# Minibinder mutations against a CENP-V/GFA domain protein

The target is a CENP-V/GFA domain-containing protein from leotiomyceta.

Target sequence: MTTGGCLCGNLKYSFDGEPVGVATCHCIPCRRTSNSTHSHNLLVPAPAFKSLGGTPKSWSRAGDSGKPVTSNFCPECGVLCWVTGEAMPGVLIVKAGTLDDLSLVETKYKPKVEIYCRNKFSWLPDVEGAHKFEGSMSG

Starting binder: GSLENLEYMMEFFEKMFEQYPEYYSVEKLLDDLAEMFRDLLRESPEARRRYEEFKEMMRRKNEEYERRKQ

All structures and binding effects described here are predicted, not measured.

## K15Y and Y24T

Binder K15 rests on target V20, while binder Y24 lies against target P45, P47 and G90 and hydrogen-bonds to the backbone of A46 and G90. The binder with K15Y and Y24T is predicted to fall far short of its parent, the best design so far. It has no reliable pose, possibly because threonine cannot match the tyrosine's reach.

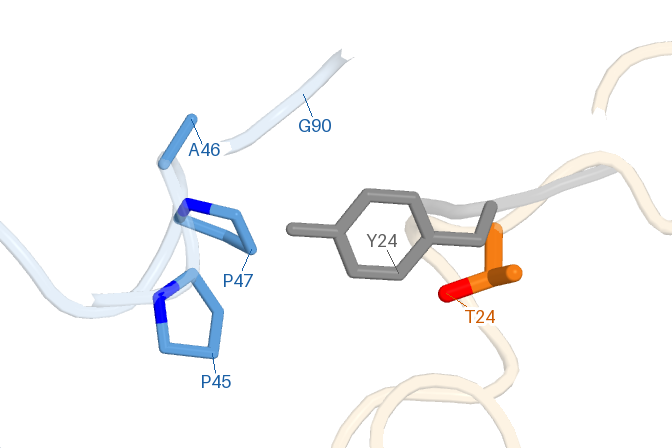
Y24T overlaid on the parent's pose, with the old side chain gray, the new one orange, and target P45, A46, P47 and G90 blue. Each close-up shows one of several predicted models, with close polar atoms joined by dashes; the description keeps to bonds found in a majority of the models.

## K15I and Q19K

K15I replaces the lysine on target V20, and Q19K a glutamine that grazes target E18, V20 and P45. Calculations indicate that the pair disfavors complex formation. Binder I15 only brushes V20, and K19 finds no lasting partner despite the nearby acid. Lysine's long stem may cover V20 better than isoleucine does.

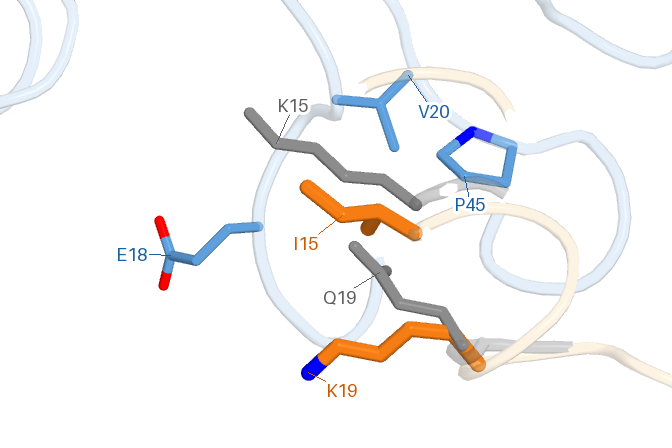
K15I and Q19K beside target E18, V20 and P45.

## Q19R and M36T

Q19R changes the same peripheral glutamine, and M36T shortens a helix 2 residue that meets target S138. This variant's predicted affinity is far lower than the parent's. No dependable pose emerges, so contacts cannot explain the loss.

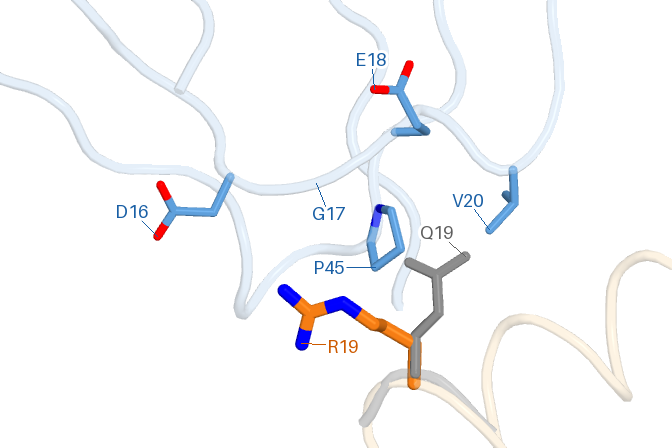
Q19R near target E18, V20 and P45.

## G1L and Y23M

Binder G1 makes a backbone hydrogen bond with target S138, and binder Y23 covers target A46 and P47. G1L and Y23M are modeled together and appear to impair binding severely. The binder's placement becomes uncertain, perhaps through losing glycine's flexibility or the ring against proline.

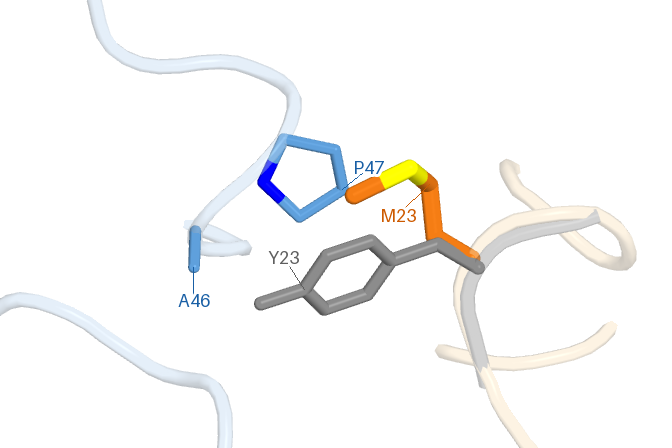
Y23M overlaid on the parent's pose, by target A46 and P47.

## Y8N and Y20I

Binder Y8, in helix 1, lies on target H131 and F133, and the binder's loop residue Y20 on target P45, P47 and A48. As a result of Y8N and Y20I, predicted affinity drops sharply. No convincing complex forms in the model, and either lost ring could be responsible.

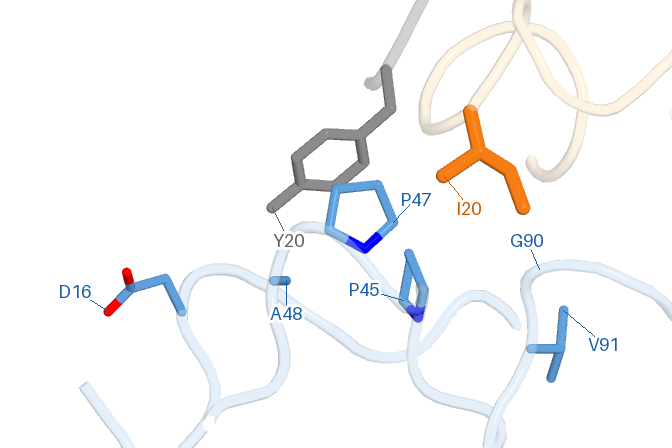
Y20I near target P45, P47 and A48.

## F12Y and Y20H

F12Y adds a hydroxyl to a helix 1 ring touching target V20, G21, M88 and M137, while Y20H shrinks the ring on target P45, P47 and A48. This binder is predicted to outbind the parent by a wide margin and becomes the new parent.

Both residues keep their partners, and Y12 also reaches target L43. Binder N5 gains target S138, binder Y8 gains target M137, and binder M36 moves from target S138 to P89. Broader packing may explain the gain, though neither mutation is tested alone.

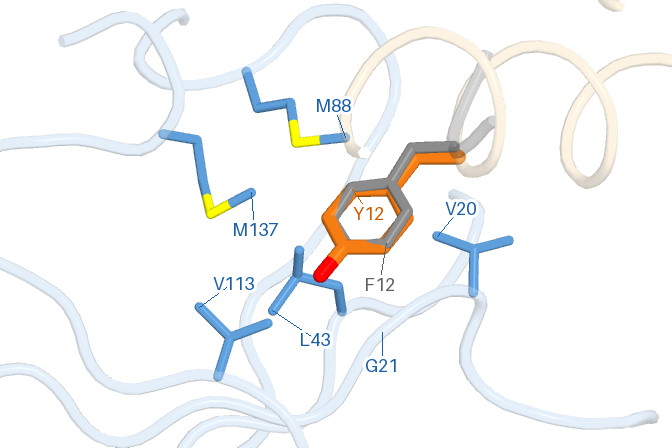
F12Y among target V20, G21, L43, M88 and M137.

## N5Q and H20Y

N5Q lengthens a residue that touches target F133, M137 and S138 and hydrogen-bonds to the M137 backbone. H20Y restores tyrosine at target P45, P47 and A48. Calculations indicate a roughly neutral effect on complex formation, so the parent stays.

Binder Q5 bonds to the target S136 backbone instead, and Y20 keeps the histidine's contacts. Binder E35 gains a salt bridge with target K67, while some packing on target M88 and P89 disappears. These changes may cancel.

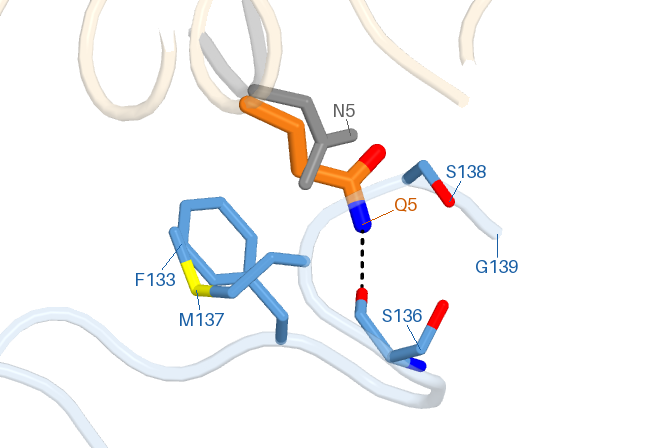
N5Q beside target F133, S136, M137 and S138.

## N5F and M9W

N5F removes the amide bonded to target M137, and M9W enlarges a helix 1 residue lying on target M88 and M137. The variant's computed affinity is much lower than the parent's.

F5 meets target F133, S136 and M137, and W9 hydrogen-bonds to the M137 backbone. However, binder positions 9 and 12 both lose target M88, and binder G1 loses its bond to target S138. The added bulk probably disturbs how helix 1 sits.

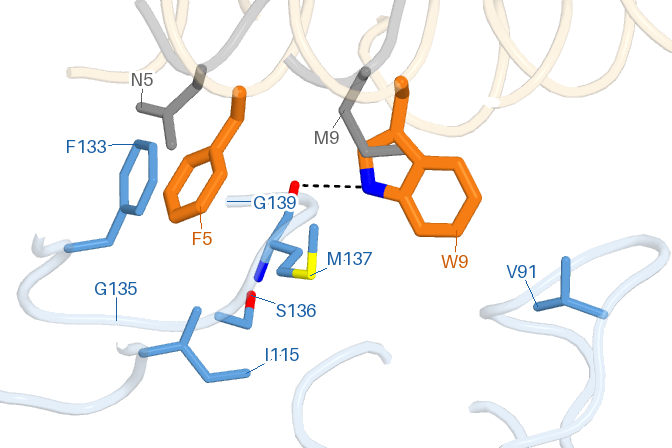
N5F and M9W near target F133, S136 and M137.

## Y8S and Y24L

Binder Y8 now spans target V113, H131, F133 and M137, while binder Y24 still bonds to the backbone of target A46 and G90. Modeled together, Y8S and Y24L appear to weaken binding greatly, leaving the pose unresolved. Serine's small surface and leucine's lack of a hydrogen-bonding side chain are both plausible causes.

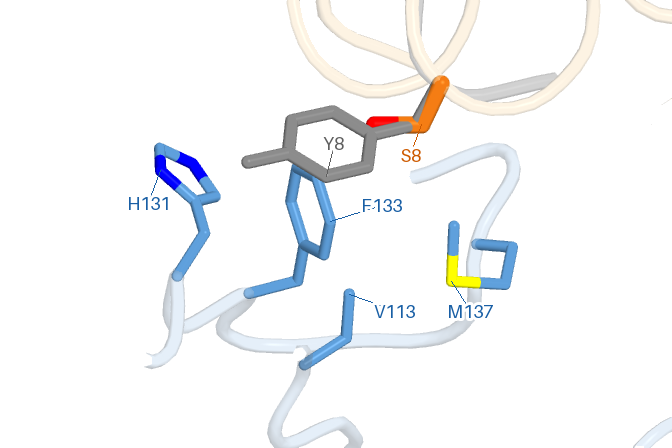
Y8S overlaid on the parent's pose, by target V113, H131, F133 and M137.

## H20E and M36W

Binder H20 sits on target P45, P47 and A48, and binder M36 on target P89. With H20E and M36W, expected affinity falls steeply and no trustworthy pose remains. A charge may suit that nonpolar patch poorly, or tryptophan may crowd P89.

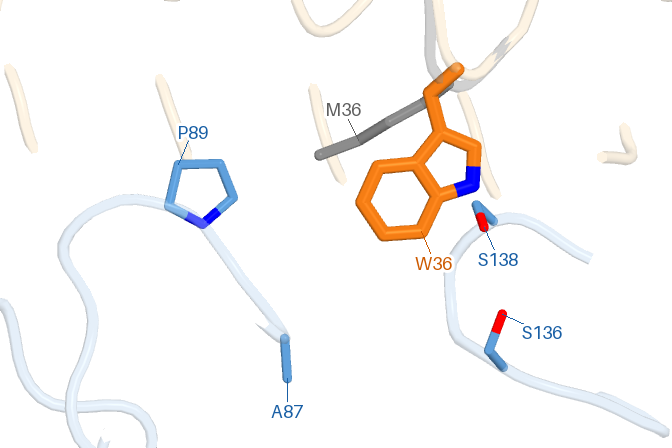
M36W overlaid on the parent's pose, by target A87, P89, S136 and S138.

## E4R and Q19I

E4R reverses the charge of a helix 1 residue hydrogen-bonded to target H131, and Q19I replaces the glutamine skimming target E18, V20 and P45. This binder is predicted to underperform the parent badly and cannot be placed with confidence. Arginine probably cannot replace glutamate as the histidine's partner.

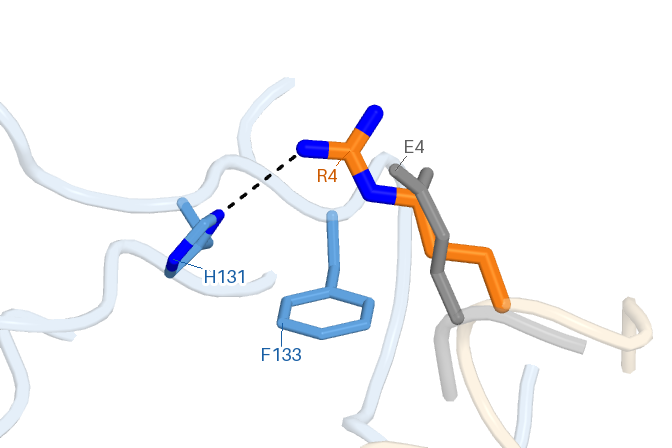
E4R beside target H131 and F133.

## Y8F and Y12I

Y8F removes the hydroxyl from the ring on target V113, H131, F133 and M137. Y12I replaces the ring on target V20, G21, L43, M88 and M137. Calculations indicate that the pair favors complex formation, and both mutations are carried forward.

F8 keeps target H131 and F133, and I12 keeps target V20 and M137. Binder G1 loses its hydrogen bond, and helix 2 leaves target P89. These reduced contacts do not explain the gain, although burying less polar side chains may help.

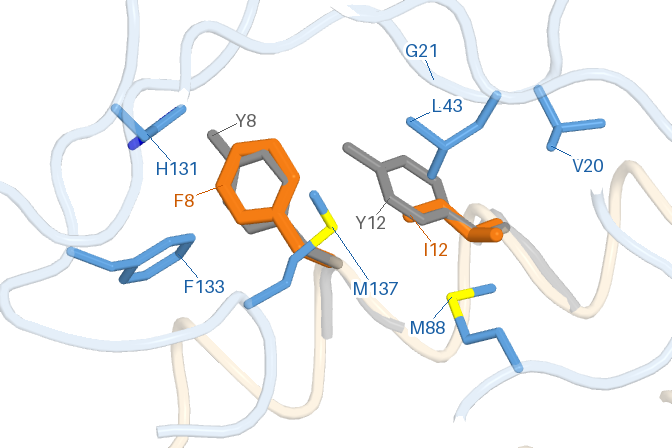
Y8F and Y12I among target V20, M88, H131, F133 and M137.

## M9I and Y23V

M9I and Y23V introduce branched side chains where binder M9 meets target M88 and M137 and binder Y23 meets target P47. Predicted affinity is far below the parent's. V23 still touches P47, but I9 reaches only M137, suggesting that methionine's length matters. Losing the ring at 23 may add to the cost.

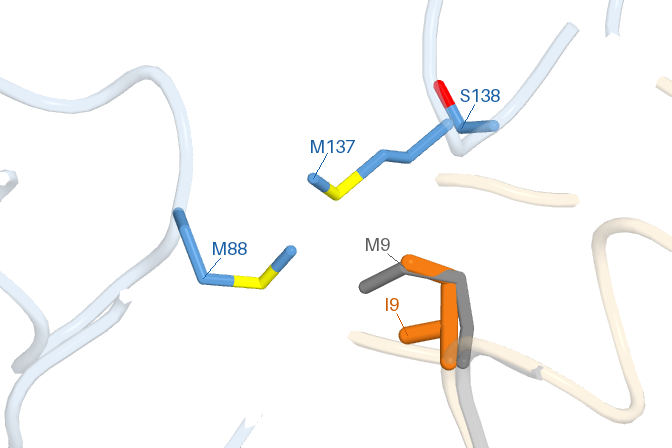
M9I near target M88, M137 and S138.

## M9V and Q19M

M9V shortens the same methionine, and Q19M replaces the glutamine loosely touching target E18, V20 and P45. In the model, the pair appears to impair binding.

V9 keeps only target M137, and M19 merely grazes target E18 and V20. Binder F13, D32 and M36 pick up target M88, P89 and S138 respectively, apparently without making up for the loss.

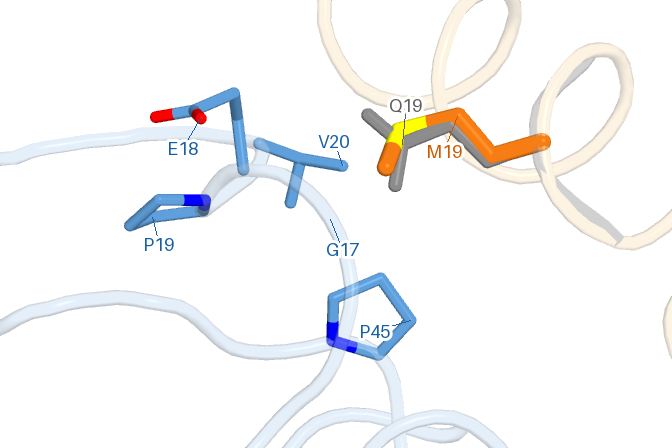
Q19M near target E18, V20 and P45.

## F8S and H20L

Binder F8 lies against target H131 and F133, and binder H20 against target P45, P47 and A48. As a result of F8S and H20L, computed affinity decreases greatly. The pose is again uncertain, consistent with a need for a ring at one or both sites.

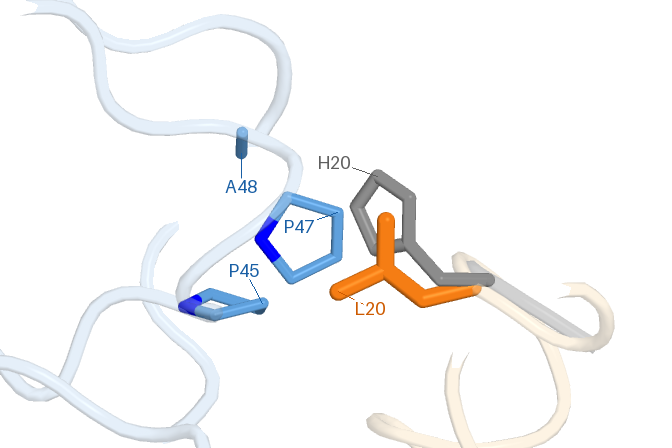
H20L overlaid on the parent's pose, by target P45, P47 and A48.

## N5Q and D32L

N5Q extends the amide bonded to the target M137 backbone, and D32L replaces a helix 2 acid that now has no stable target contact. This binder is predicted to outbind the parent, and both mutations are kept.

Q5 bonds to the target S136 backbone, and L32 lightly touches target A87 and P89. Binder G1 and M36 regain target S138, while binder I12 loses target M137. Removing a charge beside a nonpolar loop may help, as may the shifted hydrogen bond, but the effects are not separated.

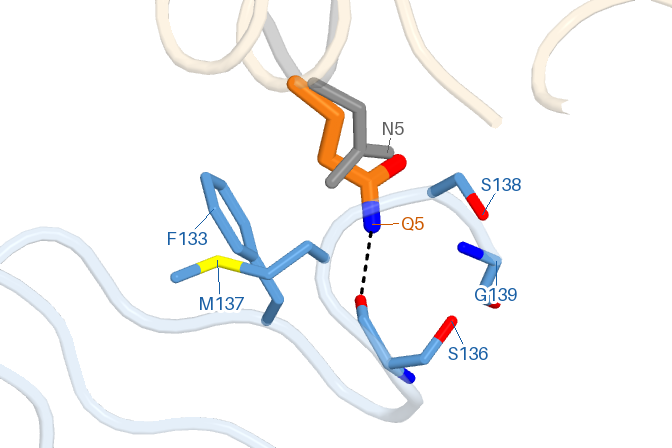
N5Q beside target F133, S136, M137 and S138.

## N5Q, Y8F, F12I, Y20H and D32L together

The best design carries these mutations relative to the start and is predicted to bind far better, with a confidently modeled interface.

Final binder: GSLEQLEFMMEIFEKMFEQHPEYYSVEKLLDLLAEMFRDLLRESPEARRRYEEFKEMMRRKNEEYERRKQ

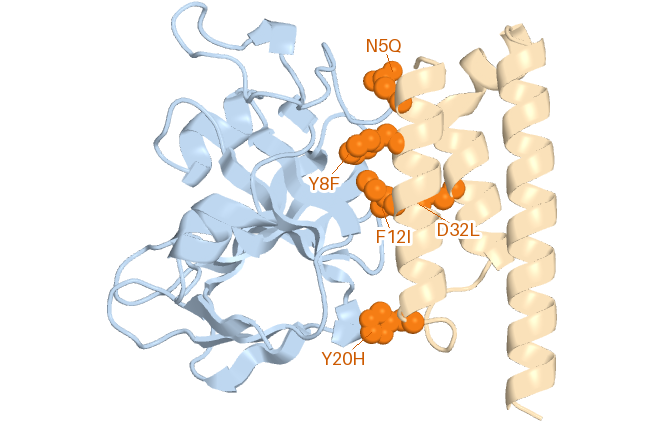
The final complex, with the target pale blue, the binder pale orange and the mutated side chains as orange spheres.

## What the target wants

The predictions favor a nonpolar face on helix 1, with binder F8 by target V113, H131 and M137, binder M9 across target M88 and M137, and binder I12, K15 and M16 around target V20. Position 12 need not be aromatic. At the helix's start they favor hydrogen-bonding partners: binder G1, E4 and an amide at 5, facing target S138, H131 and the S136–M137 backbone respectively.

In the binder's loop, they favor histidine or tyrosine at 20 and tyrosines at 23 and 24, covering target P45 to A48 and G90. On helix 2, the best model keeps binder M36 and F37 on target S138 and accommodates leucine at 32.

Predicted binding suffers in variants that remove the rings at 8, 20, 23 or 24, replace M9 with a branched or bulky residue, or alter G1, E4, K15, Q19 or M36. Because all mutations come in pairs, each single-position preference remains an inference.